The target was a phage tail assembly protein from a Rhodospirillales bacterium, possibly just one domain of it, and the binder was a nanobody. Its site was a largely helical surface mixing nonpolar and charged side chains. All structures and outcomes here come from computation, and no affinity was measured.

Target sequence: MKTEDWKKIGVEWQEDGSATITLTFPINVGGAKSTKVQMICPSLDQVEAINADKTGDPVAREKRGIAGMMGLAPEELGQIKFPDYRRVQMVYADFLAGTPPMFIGSACEAQSGFSPAIFTSPSTT

Starting nanobody: QVQLQESGGGLVQAGGSLRLSCAASGSISEIFMAGWYRQAPGKQREFVAISYDDLIFYAGSVKGRFTISRDNAKNTVYLQMNSLEPEDTAVYYCNVLGFFLIYWGQGTQVTVSA

Predicted structure:
């Protein structure tokens, strides 16, 4: 998706490669009301930690990965209303697929060697 | 654990058509978002098509030739690929956002010969 497509769903990509998500339903962050949240490009260490995390159920694991990339406490992430959370998940999926519109070449290539393995699950039951 | 399985890939001549399917190996909730991506050898993975709620997005290189669709009753996502070109040769991957989780496919090869 291009940056203009993302804007249609309330997502603005920043020059630093982060994404700003406009919330329909505000949340409290650090005692202040916020109508926007941010997700940052994950480091290699963060991607490895997300992929290695087997603690708890799959929903809990995904929420930890999302909260970590957003710099939110679990309580703050939990305030996000479900329609807004859908768009949060979409941005998260795009980061982990390595396809953000601001990725000009090198970060995921240099880290992973073109690896579909970042999101290629092993065959599992 | 639930995985997506892509099918419908293969070898086709330029100008031909293929229909890719993406189905869960187990039960998933309603499909809320579906995406198709592709990666050619030696190239970066690229976005192909995304269906999000009532919105559909295509990469410029496939717009007008490819169509994404969903069958929520079958929990299956499709990519109809028409007017295929050799440049469309890649491994095609799907992902799906169900009720709470993102699910990923393992990929299917599409090869378009001149």
């Amino acid at each position: 998706m291009k940056t203009e497509d993302w804007k249609k769903i309330g997502v603005e990509w920043q020059e630093d490669g982060s994404a700003t998500i406009t919330l329909t339903f505000p949340i409290n962050v650090g005692g202040a009301k916020s109508t926007k949240v941010q997700m940052i490009c994950p480091s290699l260490d963060q991607v490895e930690a997300i992929n290695a995390d087997k603690t708890g159920d799959p929903v809990a694991r995904e929420k930890r990965g999302i909260a970590g990339m957003m710099g939110l406490a679990p309580e703050e992430l939990g305030q996000i209303k479900f329609p807004d959370y859908r768009r949060v998940q979409m941005v998260y999926a795009d980061f982990l697929a390595g396809t953000p519109p601001m990725f000009i070449g090198s970060a995921c290539e240099a880290q992973s060697g073109f690896s579909p393995a970042i999101f290629t699950s092993p065959s599992t039951t | 654990q639930v995985q997506l399985q892509e099918s419908g890939g293969g070898l086709v001549q330029a100008g031909g058509s293929l229909r890719l399917s993406c189905a869960a190996s187990g039960s998933i909730s309603e499909i809320f978002m579906a995406g198709w991506y592709r990666q050619a050898p030696g190239k970066q993975r690229e976005f192909v098509a995304i269906s999000y709620d009532d919105l559909i997005f295509y990469a410029g290189s496939v717009k007008g030739r490819f169509t994404i669709s969903r069958d929520n009753a079958k929990n299956t996502v499709y990519l109809q690929m028409n007017s295929l070109e050799p440049e469309d040769t890649a491994v095609y991957y799907c992902n799906v956002l169900g009720f709470f989780l993102i699910y990923w496919g393992q990929g299917t090869q599409v090869t378009v010969s001149a």

Numbering runs sequentially along each chain, without an antibody scheme, and every mutation is in the nanobody. At the start, CDR3 lay across the target's P58, V59 and E62 and the stretch from F82 to A97. CDR1 and CDR2 reached the target's M1, D5, I9, R86 and M90, while framework residues met it around T99, E109 and P116. The starting design was the first lead.

## Mutant 1: F99D and L101G

In CDR3, F99 had rested on target F82 and made a backbone hydrogen bond to R86, while L101 touched target P58, V59 and E62. The predicted binding call for F99D with L101G was a large loss. No reliable pose emerged. Removing two large nonpolar side chains may have cost too much packing, but neither mutation was isolated.

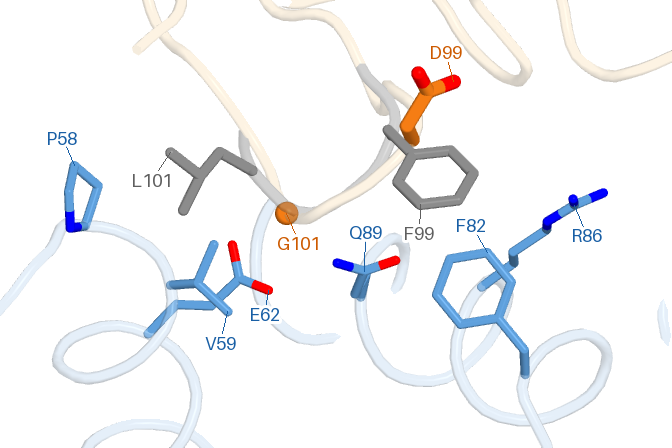
F99D and L101G near target P58, V59, E62, F82 and R86, with old side chains gray, new ones orange and target residues blue. Only one of the repeated predictions is pictured each time, with dashes for its possible hydrogen bonds; a bond that most other predictions lack is treated as absent in the text.

## Mutant 2: Y52N and F100Y

CDR2's Y52 had contacted target I9 and M90, and CDR3's F100 lay against F82, its backbone hydrogen-bonded to Q89. With Y52N and F100Y, predicted binding came out far weaker than for the current lead. The complex could not be modelled with confidence. Both mutations added polarity beside nonpolar target residues, a plausible cost in either place.

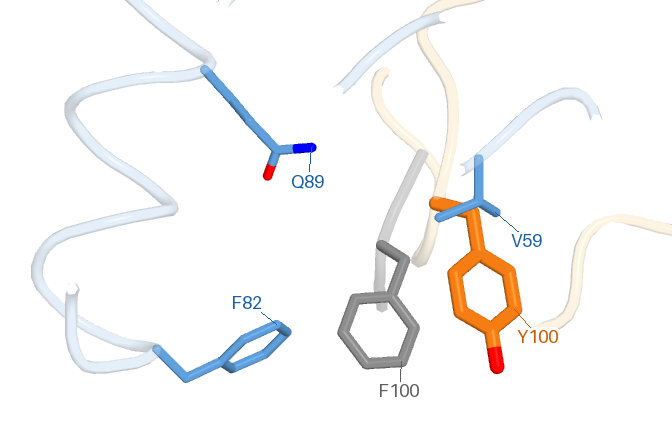
F100Y with target V59, F82 and Q89.

## Mutant 3: L97M and F100L

L97, in CDR3, had touched target R86 and Q89, and F100 had leaned on F82. Binding-wise, the L97M/F100L variant was predicted to be improved, and it became the current lead. M97 reached target Q89 and M90, while L100 met V59 and kept the backbone bond to Q89. Binder R45 gained target F119, and binder M33 lost M90. The flexible aliphatic side chains may have fitted better, though their shares could not be separated.

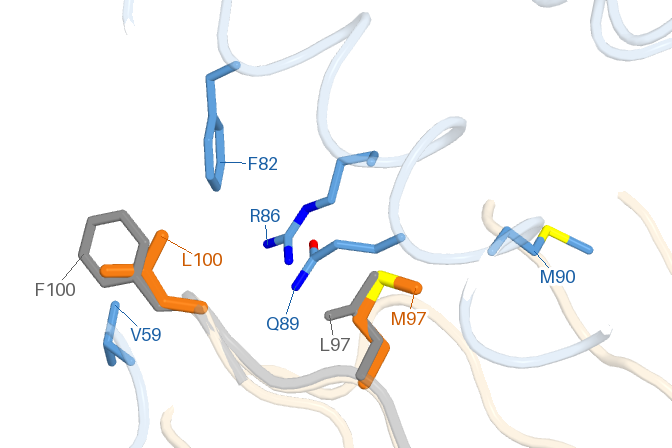
L97M and F100L among target V59, F82, R86, Q89 and M90.

## Mutant 4: F57Y

F57, in CDR2, had sat against target M1 and D5. The computed binding call for F57Y was a loss. Tyrosine kept both partners, although binder R45 lost target T99. The added hydroxyl may have been partly buried without a hydrogen bond in return, but the local contacts did not explain the drop.

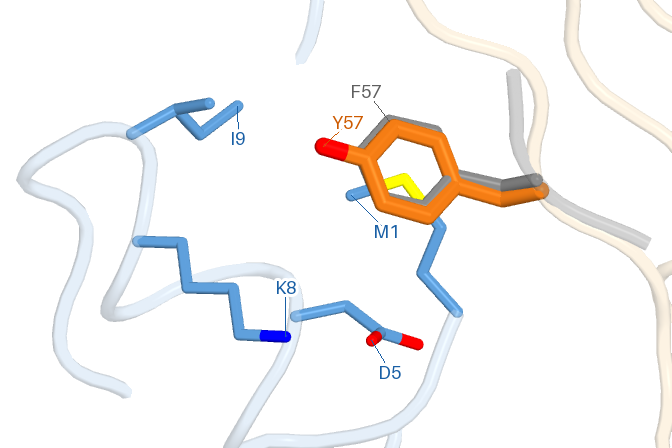
F57Y beside target M1, D5, K8 and I9.

## Mutant 5: L101E

L101 had covered target P58, V59 and E62. With L101E, modelled binding came out far weaker than for the current lead. Glutamate only grazed E62 and Q89, and binder L100 lost its backbone bond to Q89. Gains elsewhere, including a salt bridge from binder D53 to target R86, did not compensate. A carboxylate was probably ill suited to a nonpolar patch bordered by the acidic E62.

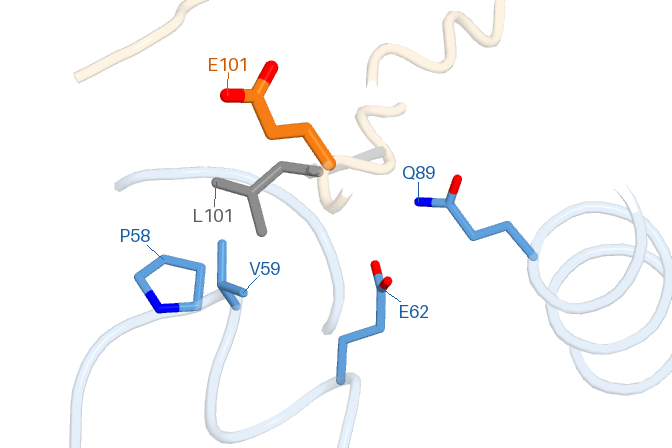
L101E with target P58, V59, E62 and Q89.

## Mutant 6: L101M

The same leucine, over target P58, V59 and E62, was changed to methionine. Binding-wise, the L101M variant was predicted to be essentially unchanged, and the current lead stayed. M101 held P58 and V59 but not E62, and binder R45 lost target T99 and F119. A nonpolar side chain of similar size apparently covered the patch adequately.

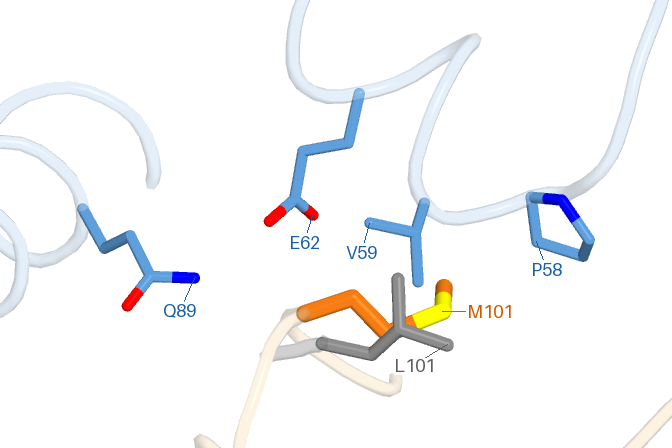
L101M with target P58, V59, E62 and Q89.

## Mutant 7: F57D and L100F

F57 had met target M1 and D5, and L100 had touched V59 with a backbone bond to Q89. The predicted binding call for F57D with L100F was a large loss. No dependable pose was found. Phenylalanine had been accommodated at 100 in the starting design, so the likelier cause was D57, which replaced a ring with a negative charge near target D5.

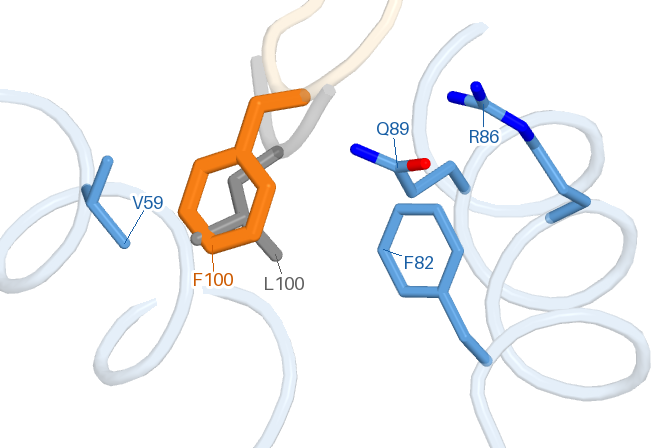
L100F near target V59, F82, R86 and Q89.

## Mutant 8: L100R and I102L

L100 had rested on target V59. Nearby in CDR3, I102 contacted E62, Q89 and A93, its backbone hydrogen-bonded to E62. With L100R and I102L, predicted binding came out far weaker than for the current lead. The nanobody's placement was too uncertain to read contacts. A charge beside V59 seemed the harsher change, though altered branching at 102 could also have mattered.

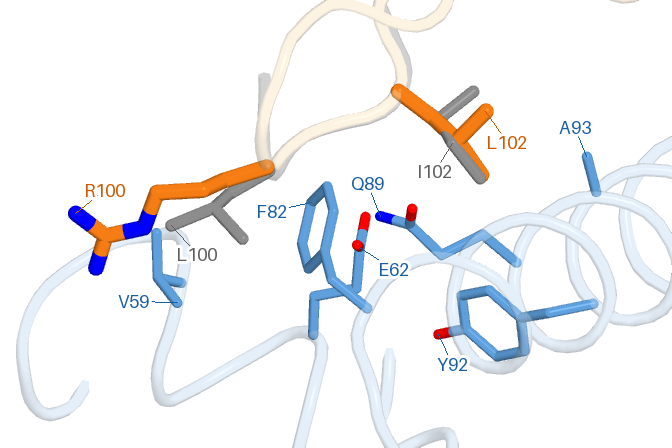
L100R and I102L among target V59, E62, F82, Q89 and A93.

## Mutant 9: F57Y and L101N

F57 had lain on target M1 and D5, and L101 on P58, V59 and E62. Binding-wise, the F57Y/L101N variant was predicted to be severely impaired. It gave no trustworthy pose. F57Y alone had cost less, suggesting that a polar amide over P58 and V59 added to the damage.

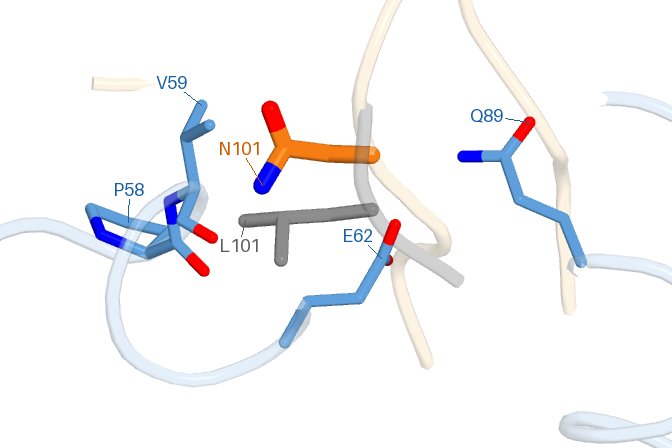
L101N with target P58, V59, E62 and Q89.

## Mutant 10: F32E and M97L

CDR1's F32 had pressed against target R86, and M97 against Q89 and M90. The computed binding call for F32E with M97L was a loss. E32 kept contact with R86 and formed a salt bridge to it. L97 returned to R86 and Q89, and binder M33 regained target M90. The new ion pair may not have repaid the loss of the ring, the methionine or both.

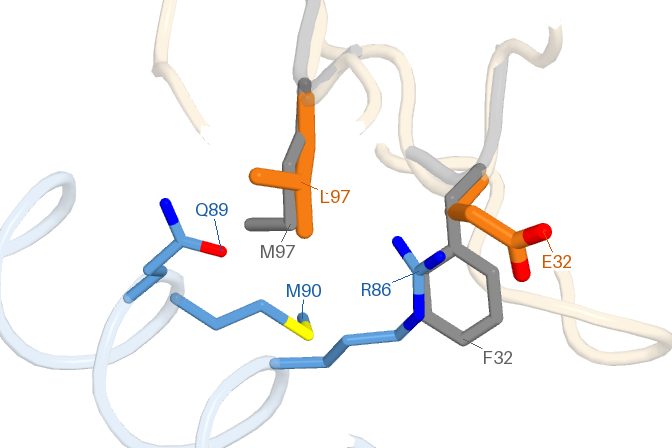
F32E and M97L around target R86, Q89 and M90.

## Mutant 11: L100F and L101P

L100 had touched target V59 and bonded to Q89, while L101 spanned P58, V59 and E62. With L100F and L101P, predicted binding came out about equal to the current lead, which was retained. F100 met target V59 and Y85, and P101 met P58 and E62. Binder F99 now supplied a backbone bond to Q89, while binder M97 lost M90. The loop apparently rearranged while keeping nonpolar cover over this patch.

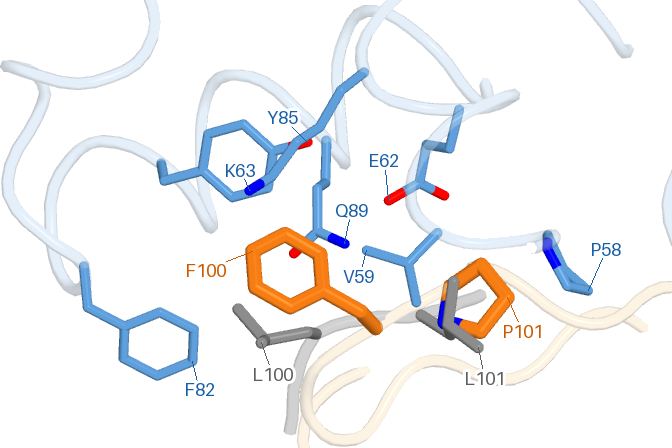
L100F and L101P near target P58, V59, E62, Y85 and Q89.

## Mutant 12: Y52H and L101I

Y52 had contacted target I9 and M90, and L101 had contacted P58, V59 and E62. Binding-wise, the Y52H/L101I variant was predicted to be badly impaired. No convincing complex formed in the model. Histidine may have been too polar for I9 and M90, or isoleucine's branch near the backbone may have fitted poorly despite its nonpolar character.

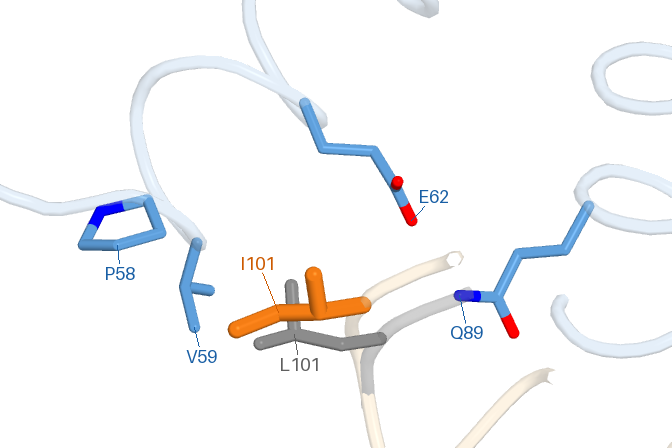
L101I with target P58, V59, E62 and Q89.

## Mutant 13: I50V and L101D

CDR2's I50 had touched target M1 and M90, and L101 still lay over P58, V59 and E62. The predicted binding call for I50V with L101D was a large loss. The pose was left unresolved. By analogy with L101E, an acid near target E62 was the likelier problem, although the shorter valine may have contributed.

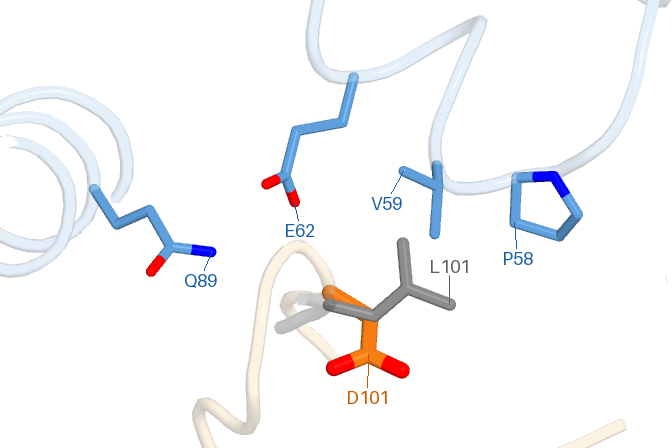
L101D with target P58, V59, E62 and Q89.

## Mutant 14: Y52F and F99G

Y52 had rested on target I9 and M90, and F99 on F82, with a backbone bond to R86. With Y52F and F99G, predicted binding came out stronger than for the current lead, and this mutant took its place.

The pose shifted. F52 contacted target I9, R86, R87 and M90, whereas G99 only brushed F82 and Q89. Binder D53 gained a salt bridge to R86, M33 reached target M90 and L100 reached Y85, while binder R45 lost F119. Dropping the hydroxyl may have let the ring settle closer, and glycine may have freed the loop, but neither was tested alone.

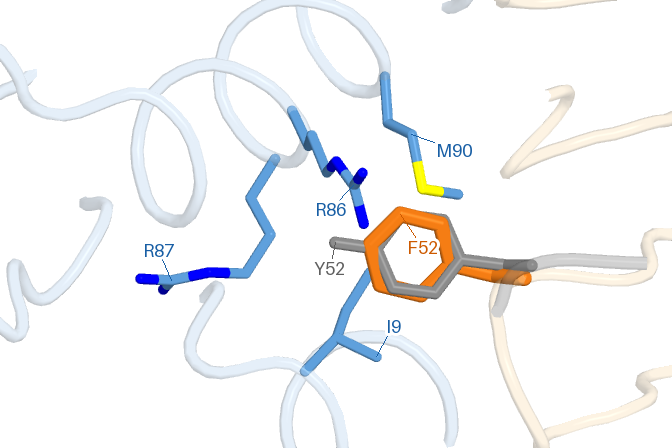
Y52F among target I9, R86, R87 and M90.

## Mutant 15: I50A and I102Y

I50 had touched target M1, and I102 had fitted against E62, Q89 and A93 with a backbone bond to E62. Binding-wise, the I50A/I102Y variant was predicted to be greatly impaired. The pose moved, and A50 scarcely reached M1. Y102 met E62 and Y92 but lacked the backbone bond. Alanine was possibly too small, tyrosine too bulky, or both.

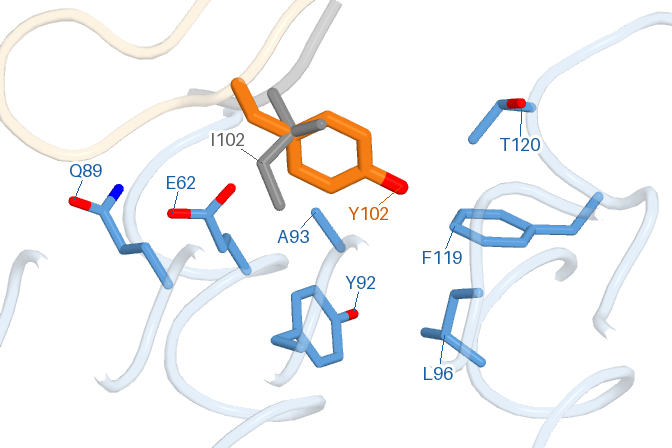
I102Y near target E62, Q89, Y92 and A93.

## Mutant 16: D53E

D53, in CDR2, had formed a salt bridge with target R86. The predicted binding call for D53E was a gain, making it the current lead. E53 kept the same bridge, so no new contact accounted for the improvement. Its extra methylene perhaps let the carboxylate meet the arginine with less strain.

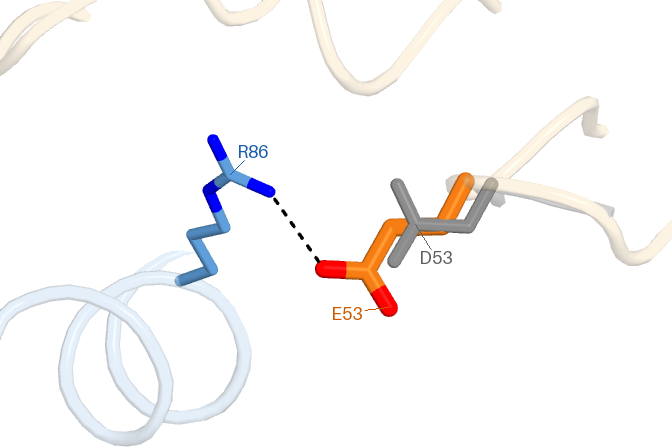
D53E beside target R86.

## Mutant 17: E53N

E53 had been paired with target R86. With E53N, modelled binding came out weaker than for the current lead. Asparagine lost the salt bridge and made only glancing contact with R86. Being both neutral and shorter, it probably lacked the attraction and the reach of glutamate.

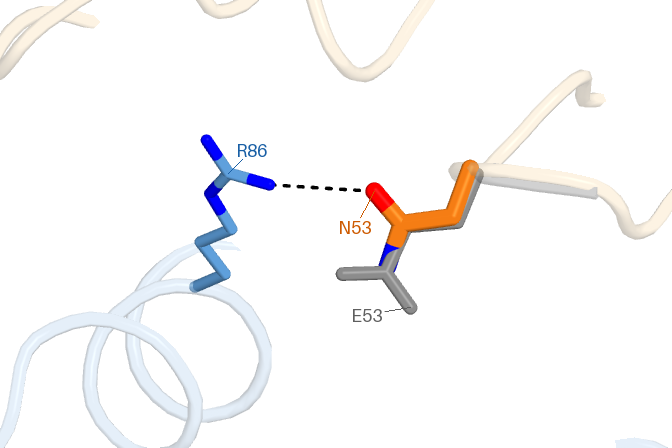
E53N beside target R86.

## Mutant 18: F57Y and L100N

F57 had met target M1 and D5, and L100 had nestled among V59, F82 and Y85, its backbone bonded to Q89. Binding-wise, the F57Y/L100N variant was predicted to be strongly impaired. Y57 kept its partners, but N100 retained only F82 and lost the Q89 bond. Binder L101 gained target E62, and binder R45 lost T99. An amide in this nonpolar cluster probably compounded the cost seen earlier for F57Y.

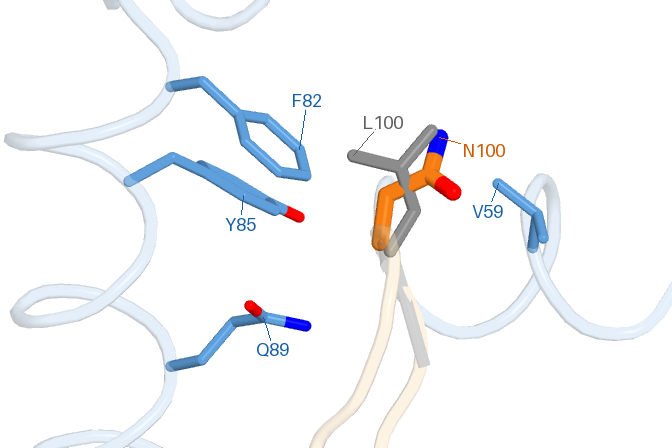
L100N with target V59, F82, Y85 and Q89.

## What the predictions favored

The best design was mutant 16, carrying Y52F, D53E, L97M, F99G and F100L. Its predicted binding was far better than the start's, with a moderately confident interface.

Final nanobody: QVQLQESGGGLVQAGGSLRLSCAASGSISEIFMAGWYRQAPGKQREFVAISFEDLIFYAGSVKGRFTISRDNAKNTVYLQMNSLEPEDTAVYYCNVMGGLLIYWGQGTQVTVSA

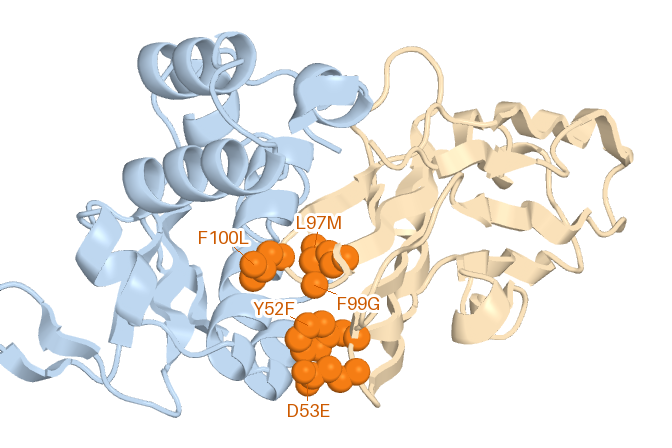
The final complex, with the target pale blue, the binder pale orange and side chains that differ from the start as orange spheres.

The predictions favored a nonpolar CDR3 held by backbone hydrogen bonds to target Q89 and E62. Binder L100 covered target V59, F82 and Y85, and phenylalanine there was tolerated in some settings. Position 101 suited leucine or methionine over P58 and V59, or proline alongside F100. I102 lay against E62, Q89, Y92 and A93, and M97 against Q89 and M90. Position 99 needed no ring when glycine was paired with F52.

Outside CDR3, the models preferred phenylalanine at 57 against target M1 and D5, and the best design had another at 52 between I9, R86, R87 and M90. It also kept I50 on target M1 and F32 on R86. The clearest charge preference was glutamate at 53, paired with R86.

The changes to avoid, by these predictions, were an acid at 101, a hydroxyl at 57 and loss of the acid at 53. Polar or charged side chains at 100, asparagine or histidine at 52, shrinking I50 and replacing I102 also accompanied large predicted losses, though only in double mutants.